Designing a minibinder against a Pseudomonas HEPN protein

The target is a HEPN AbiU2-like domain-containing protein from Pseudomonas: MTNINSQIEALAFFTSINTRLGGIALSYLATLEKISEVSSTNWSNNELDRYELKQRMKEVGSATYQFYESLHENSIMALSKAIEDITIELKRYVKFKFDPIKNNHDVIYLKDLQIIRALANIIKHNVSQLERNTSESAKFLVDECSMENDRELSTFIHKRHESFNIPELIPKVYLAMLDLVKKALRVNHPLLDLGYNEAFNLIYIQLLPEVLNITRPYK

The starting design is a minibinder of 66 residues: DYDIDRLKKIAKQLIRRLAILFPDNKEFKKQVKELEKMADKAKTKDDFPEILEPLSELFEKFKKKR

A model of the two together, with the target as the first chain:
């Protein structure tokens, strides 16, 4: 592969990764907004009797609680899938091996990639409680990520454990994948050398005309 | 040609992404528009370094202004 071809392909990754992660960010924020709207339902103007109203409010509350859990689990799975797909596509251009759990590469935000992969493994196997001795992924989360042993994964989601901070994870994944692309293709281009705020802006500005105002209708 | 059309698409998408970073800079927008015209006129992959190098210089210039 010539130097110009490697540079062009690296910049193609710049745009494709941005689009992929922007889709994940949009799905997360739009779903979170919908959960908030449902949670703020105005019950004062309805025709249900007292027992029907109480039951309906309980059903809605239970559903939104579960939707919040599913949102975070689905977002972790989507990020894990994106990392895998980018790695597979990059193998079309160079022979390399990347596995975040094995810690074989020196990329920025490697620990965040490891957290995503470990959480995705736990979610995929439908584990109700995080038990250190059941897998290498569980061991990593307990030992290196301060997640309490023998706790339900939903507990960490509802307590907003930092490992589930999807909006902050997405720019870190962008930077990590660009760093991987740079190193695998041996390309040094200033457009691949973003700061966190630039990565954040490239992901979130594309979602709305006005930055961070996702409650407005699309135009 | 498949390769040239793909390269044009990549260049335009890249230019558009960079414009997001500097939304209120008229000089940057003017230079970006000129680079888009160059991308439209490109005929071979060898025409793209003339687009990519000025883009890199613009990014570095405006990155330092933060």
């Amino acid at each position: 592969m010539t130097n110009i071809n490697s540079q062009i392909e690296a910049l193609a990754f710049f745009t494709s990764i941005n689009t992929r992660l922007g889709g994940i960010a949009l799905s997360y924020l739009a779903t979170l907004e919908k959960i908030s709207e449902v949670s703020s339902t105005n019950w004062s103007n309805n025709e249900l009797d007292r027992y029907e109203l109480k039951q309906r409010m309980k059903e809605v509350g239970s559903a939104t609680y579960q939707f919040y859990e599913s949102l975070h689990e689905n977002s972790i799975m989507a990020l894990s899938k994106a990392i895998e797909d980018i790695t597979i596509e990059l193998k079309r251009y160079v022979k390399f091996k990347f596995d975040p759990i094995k810690n074989n590469h020196d990329v920025i935000y490697l620990k965040d990639l490891q957290i995503i992969r470990a959480l995705a493994n736990i979610i995929k196997h439908n584990v109700s409680q995080l038990e250190r001795n059941t897998s290498e992924s569980a061991k990593f989360l307990v030992d290196e990520c301060s997640m309490e042993n023998d706790r339900e994964l939903s507990t960490f989601i509802h307590k907003r454990h930092e490992s589930f901070n999807i909006p902050e994870l997405i720019p870190k994944v962008y930077l990590a994948m660009l760093d991987l692309v740079k190193k695998a293709l041996r390309v040094n281009h200033p457009l691949l050398d973003l700061g966190y705020n630039e990565a954040f802006n490239l992901i979130y500005i594309q979602l709305l005309p006005e930055v961070l105002n996702i409650t407005r209708p699309y135009k | 040609d498949y390769d040239i059309d793909r390269l044009k698409k990549i260049a335009k998408q890249l230019i558009r992404r960079l414009a997001i970073l500097f939304p209120d800079n008229k000089e940057f927008k003017k230079q970006v528009k000129e680079l888009e015209k160059m991308a439209d006129k490109a005929k071979t992959k060898d025409d793209f370094p003339e687009i990519l190098e000025p883009l890199s210089e613009l990014f570095e210039k405006f990155k330092k202004k933060r």

The site is mostly helical and joins two stretches of the target. One offers nonpolar Ile4, Ile8, Leu11 and Phe14 beside charged Glu9; the other offers His189, Pro190, Leu191, Leu194, Glu198 and Leu202. The binder meets them with its first and third helices, and every substitution below is in the binder. All structures and outcomes are computed, and none has been confirmed by experiment.

What does Asp3His/Arg17Ile/Ile20Gln/Ser56Gly do to the starting design? The result ranks better, and all four substitutions are kept. In helix 1, Arg17 hydrogen-bonds to target Asn18 and Thr19, whereas Ile17 lies against Phe14, Thr15, Asn18 and Leu202, a partly nonpolar patch that may suit it. Position 20 shifts from target Ile205 to Gln206, Gly56 only grazes the target Pro190 that serine rested on, and position 3 stays clear. The credit cannot be divided among them.

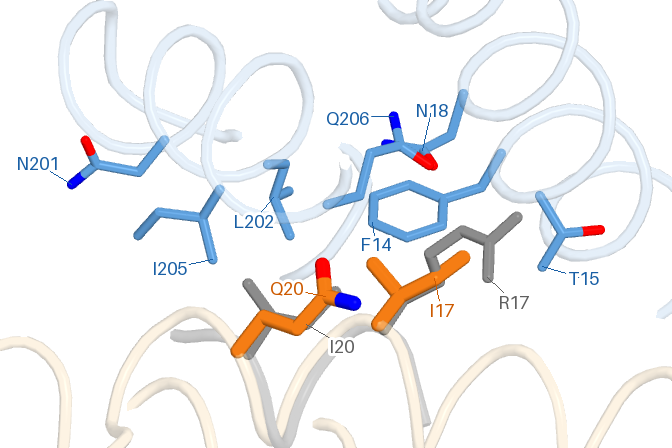
Arg17Ile/Ile20Gln, with old side chains in gray, new ones in orange, and target residues including Phe14, Asn18, Leu202 and Gln206 in blue. Dashes in these pictures mark polar contacts in a single prediction; a bond that most other predictions lack is treated as absent in the text.

How does Gln13Asn/Leu14His/Gln20Leu/Phe59Trp compare with the best design so far? It ranks worse and is dropped. Its placement is too uncertain to read new contacts. Leu14 had been against target Leu11, Phe14 and Thr15, and Phe59 against Pro190, Leu191, Leu194 and Glu198, so polar histidine or bulky tryptophan may fit poorly.

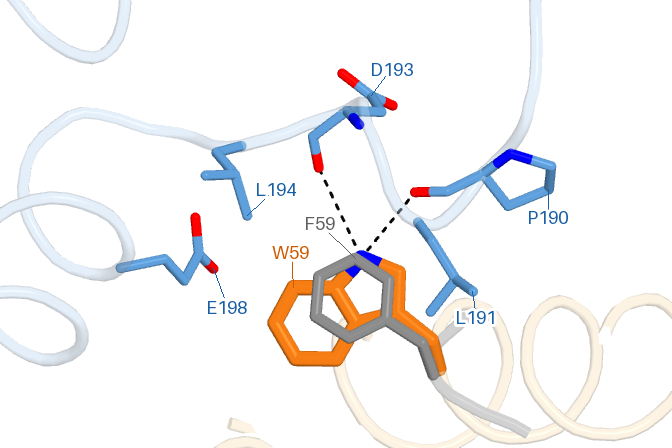
Phe59Trp with target Pro190, Leu191, Leu194 and Glu198.

What about Arg6Gln/Gln13Thr/Pro49Ile/Lys63His? The calculation disfavors it, so it is set aside. Neutral Gln6 loses arginine's salt bridge to target Glu9, while Thr13 and Ile49 keep their partners, target Thr15 and Ile4, though the hydrogen bond to Thr15 goes. His63 gains a hydrogen bond to target Glu198, apparently too little to compensate.

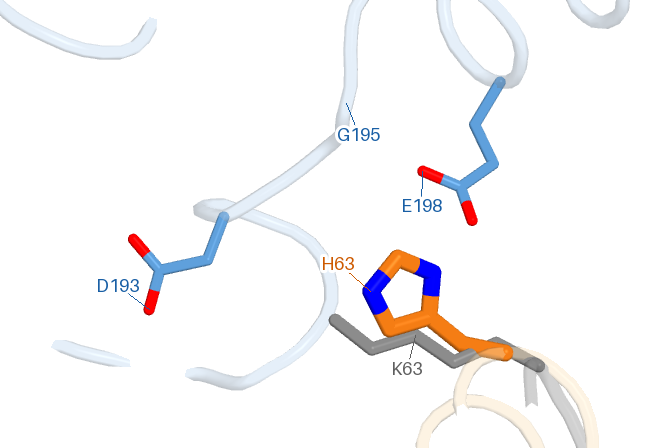
Lys63His with target Asp193, Gly195 and Glu198.

What happens when Leu7Ala/Leu14Val shortens two side chains in helix 1? The pair is expected to help and is carried forward. Ala7 still meets target Ile8, and Val14 still meets Leu11, Phe14 and Thr15. Binder Ile10 now reaches target Leu11, and binder Lys45 and Phe48 reach target Ile4, suggesting that less bulk lets the helices settle closer.

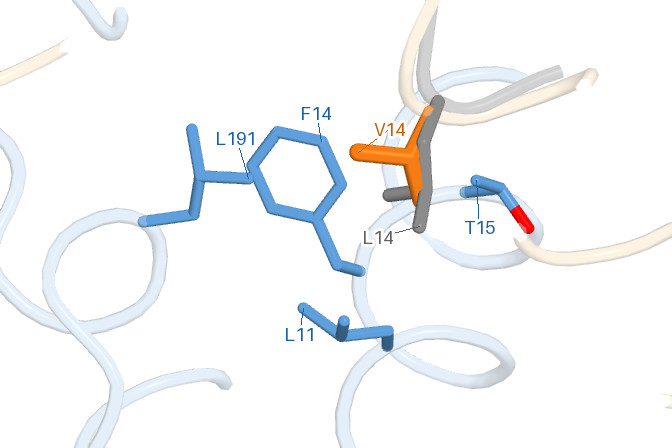
Leu14Val with target Leu11, Phe14, Thr15 and Leu191.

Where does Ile10Leu/Val14Gly lead? It ranks far worse and is discarded. Without a side chain, position 14 loses target Leu11 and Phe14 and only brushes Thr15. Leu10 keeps target Ala12 but loses Ile8 and Leu11. Glycine may leave a hollow and loosen the helix, although this round cannot separate the two changes.

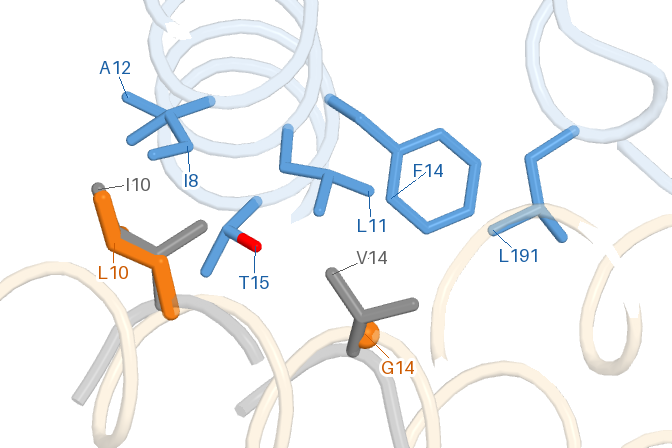
Ile10Leu/Val14Gly with target Ile8, Leu11, Ala12, Phe14 and Thr15.

How does helix 3 take Phe48Thr/Gly56Leu? The pair is strongly disfavored and is not kept. The smaller Thr48 retains target Ile8 but loses Ile4, and Leu56 presses against target His189. Binder Lys45 and Pro49 also lose target Ile4, and binder Leu52 loses target Leu11, as though the helix were displaced.

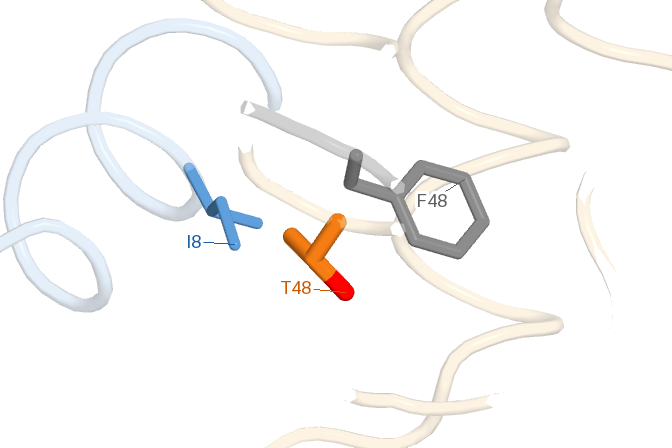
Phe48Thr beside target Ile8, with the old binder laid onto the new pose.

What comes of Arg6Glu/Ile10Val/Glu60His/Lys63Leu? It is expected to hurt, and the best design so far stands. Glu6 breaks the salt bridge and carries the same charge as target Glu9, a plausible cost. Val10 and Leu63 keep the existing contacts, and His60 hydrogen-bonds to the backbone of target Pro190, but binder Phe59 loses touch with that proline.

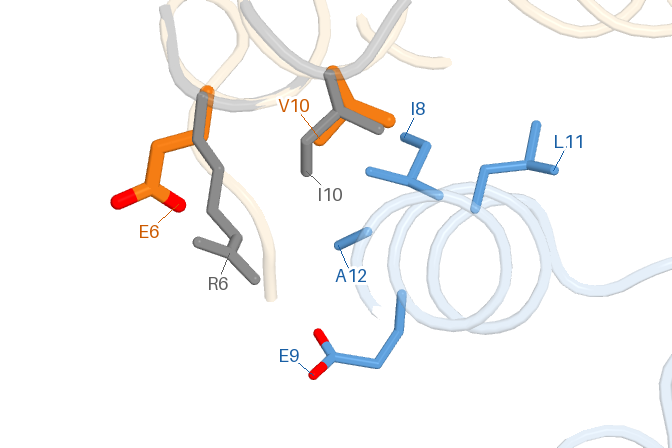
Arg6Glu/Ile10Val with target Ile8, Glu9, Leu11 and Ala12.

And Arg6Glu/Pro49Ala/Leu52Asn? This ranks far worse and is rejected. The salt bridge goes again, while Ala49 still touches target Ile4. Asn52 hydrogen-bonds to target His189 but gives up leucine's contact with target Leu11, which suggests that a polar bond cannot replace nonpolar cover here.

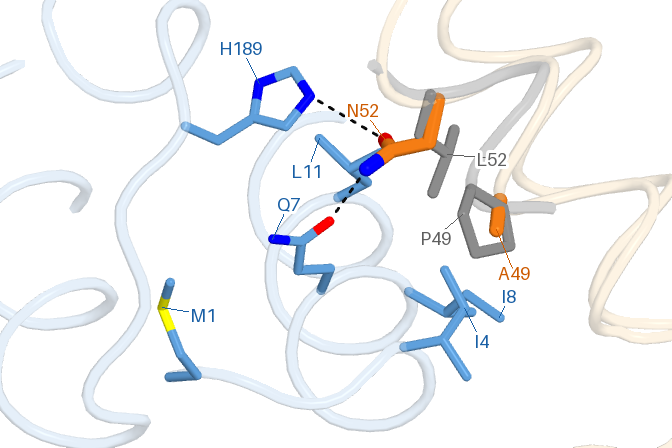
Pro49Ala/Leu52Asn with target Ile4, Ile8, Leu11 and His189.

What is the effect of Tyr2Ala/Lys29Leu/Phe59Leu? The ranking is essentially unchanged, and the substitutions are not adopted. Ala2 loses target Asn5, and Leu29 in helix 2 just skims target Tyr218. Leu59 keeps target Pro190 and Leu191 but not Leu194 or Glu198, so the first pair may be the more important partners.

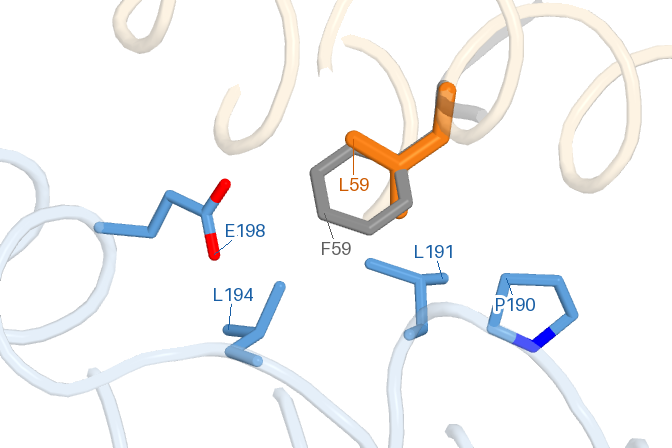
Phe59Leu with target Pro190, Leu191, Leu194 and Glu198.

How does Leu21Lys/Phe48Ile/Phe59Tyr fare? The calculation strongly disfavors it, and it is left behind. Tyr59 hydrogen-bonds to target Glu198 but leaves Pro190. Lys21 also reaches Glu198, while placing a charged side chain against nonpolar target Leu202, which binder Ile17 no longer meets. Ile48 keeps the same partners. Added polarity on a nonpolar surface may be the cost.

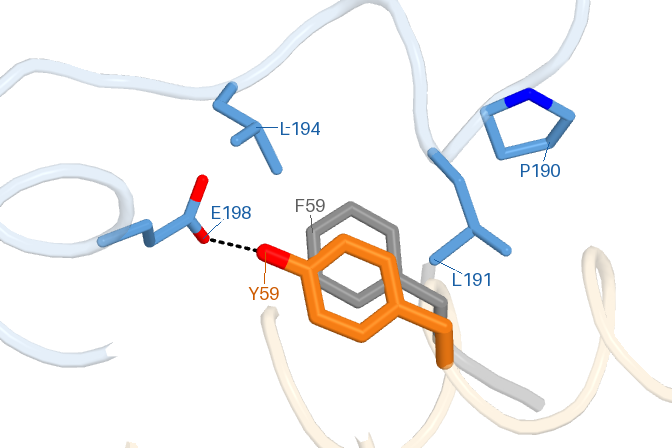
Phe59Tyr with target Pro190, Leu191, Leu194 and Glu198.

What should we expect of Arg6Gly/Lys45Pro/Leu52Trp? It is expected to hurt greatly and is dropped. Trp52 preserves leucine's contacts and adds target Gln7, but Gly6 loses the salt bridge, and binder Pro45 and Phe48 largely let go of target Ile4. Glycine and proline can both unsettle helices, so tryptophan need not be to blame.

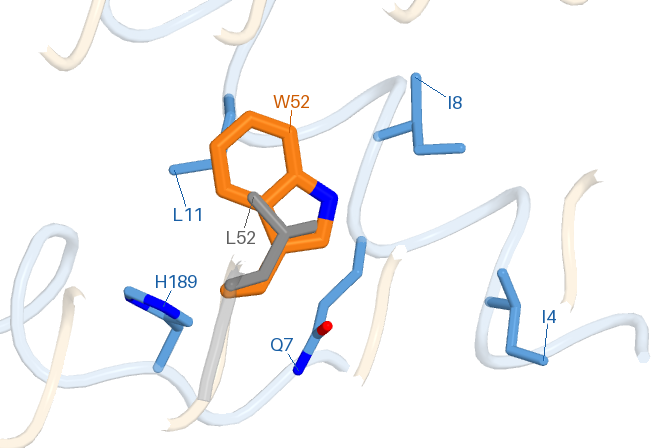
Leu52Trp with target Gln7, Leu11 and His189.

Where does Ile10Leu/Pro49Gln/Leu52Phe land? It is favored by the calculation and becomes the best design so far. Phe52 keeps target Leu11 and its backbone hydrogen bond to target His189, and adds Ile8. Leu10 covers target Ile8, Leu11, Ala12 and now Thr15, while Gln49 stays on Ile4. This fuller cover may outweigh contacts lost at binder positions 7, 45 and 48. It also points to glycine as the likelier problem in Ile10Leu/Val14Gly.

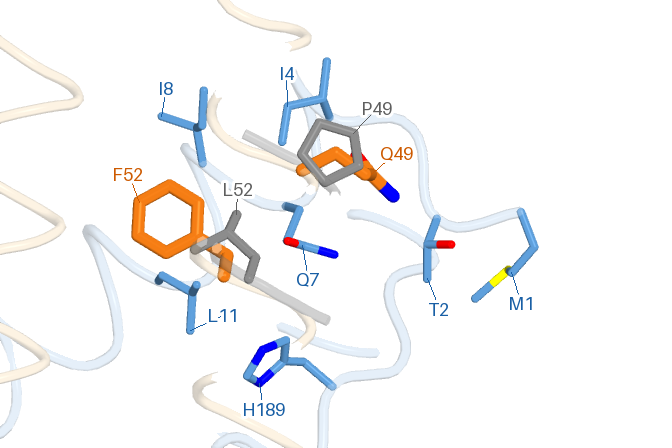
Pro49Gln/Leu52Phe with target Ile4, Ile8, Leu11 and His189.

What does Phe22Tyr/Lys26Pro do? It ranks far worse and is not retained. Neither original residue, in a loop and helix 2 respectively, has a steady target contact, and Tyr22 only grazes target Glu198. Binder Phe52 loses target Ile8, but the contacts explain little; proline may disturb the binder's fold.

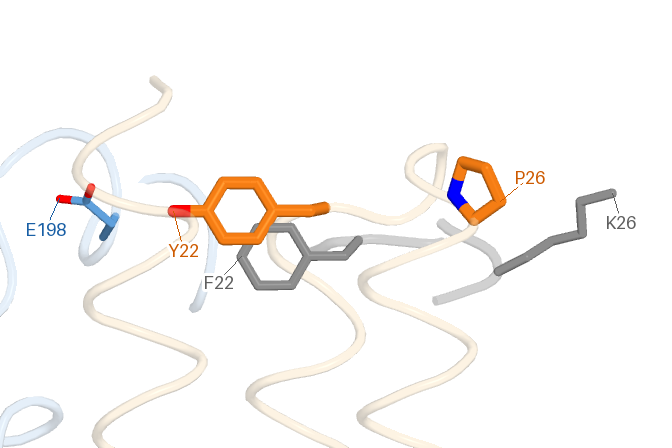
Phe22Tyr/Lys26Pro with target Glu198.

How about Leu21Ile/Phe48Trp/Arg66Gln? This set is heavily disfavored and is put aside. Ile21 keeps target Leu202, adds Glu198 and makes a backbone hydrogen bond to Asn201. Positions 48 and 66 lose faint contacts, and binder Lys45 loses a hydrogen bond to target Asn5. These shifts do not readily explain so large a drop.

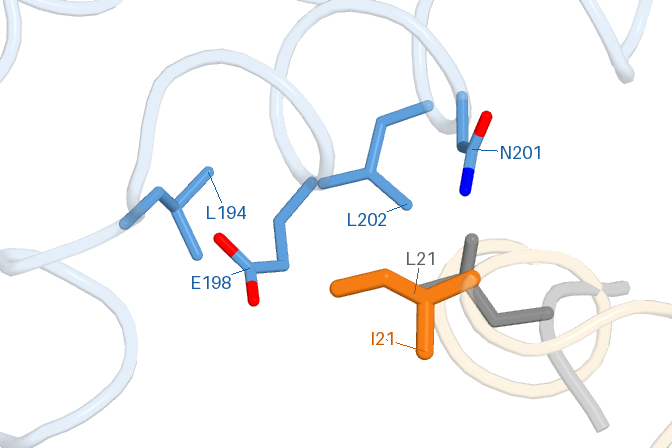
Leu21Ile with target Glu198, Asn201 and Leu202.

What follows from Phe52Leu/Glu60Gly/Arg66Glu? It is expected to hurt considerably, so nothing is carried forward. Leu52 no longer reaches target Ile8, Gly60 loses target Pro190, and Glu66 has no lasting partner. That fits a preference for the ring at 52, though another glycine in helix 3 could also contribute.

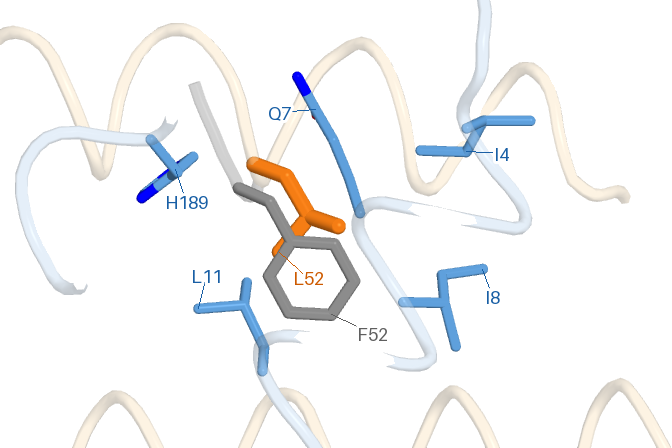
Phe52Leu with target Ile8, Leu11 and His189.

What does the calculation make of Gln20Gly/Gly56Ala? The pair ranks far worse and is discarded. No reliable placement emerges, so any explanation is tentative. Gly20 removes a side chain that lay on target Ile205 and may weaken helix 1, while Ala56 may crowd target His189 and Pro190.

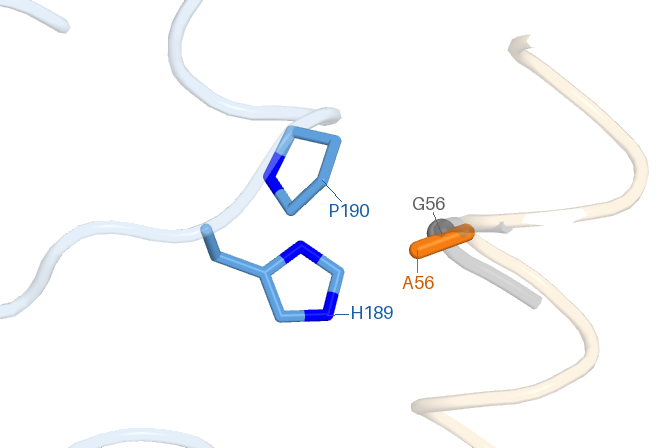
Gly56Ala with target His189 and Pro190.

The best design overall comes from the twelfth round and ranks far better than the start, with a confidently predicted interface. It carries Asp3His/Leu7Ala/Ile10Leu/Leu14Val/Arg17Ile/Ile20Gln/Pro49Gln/Leu52Phe/Ser56Gly.

Its sequence is: DYHIDRAKKLAKQVIRILAQLFPDNKEFKKQVKELEKMADKAKTKDDFQEIFEPLGELFEKFKKKR

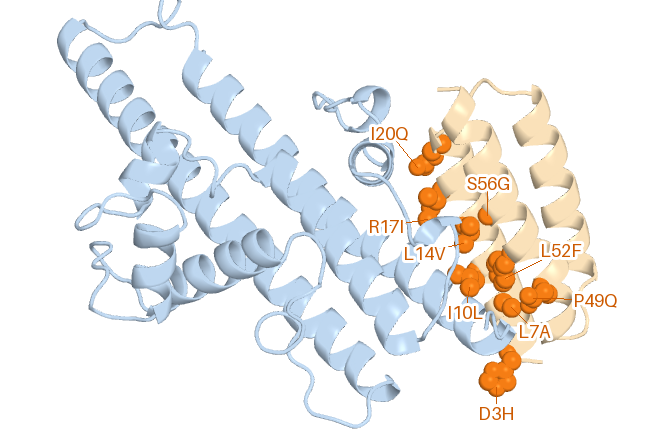
The whole final complex, with the target in pale blue, the binder in pale orange and side chains that differ from the start as orange spheres.

What, then, does this target want from a binder? Since substitutions always come in groups, each preference is an inference. In helix 1, the predictions favor medium-sized nonpolar side chains: Leu10 over target Ile8, Leu11 and Ala12, a compact valine at 14, Ile17 against target Phe14, and Leu18 and Leu21 against target Leu191 and Leu202. They also favor a positive Arg6 opposite target Glu9.

In helix 3, they favor Phe52 across target Ile8 and Leu11, with its backbone bonded to target His189, a minimal residue at 56, and phenylalanine or leucine at 59 over target Pro190 and Leu191. They disfavor designs that break the salt bridge, put more polar side chains at binder positions 14, 21, 52 or 59, or introduce proline or glycine into the helices, with Gly56 the exception.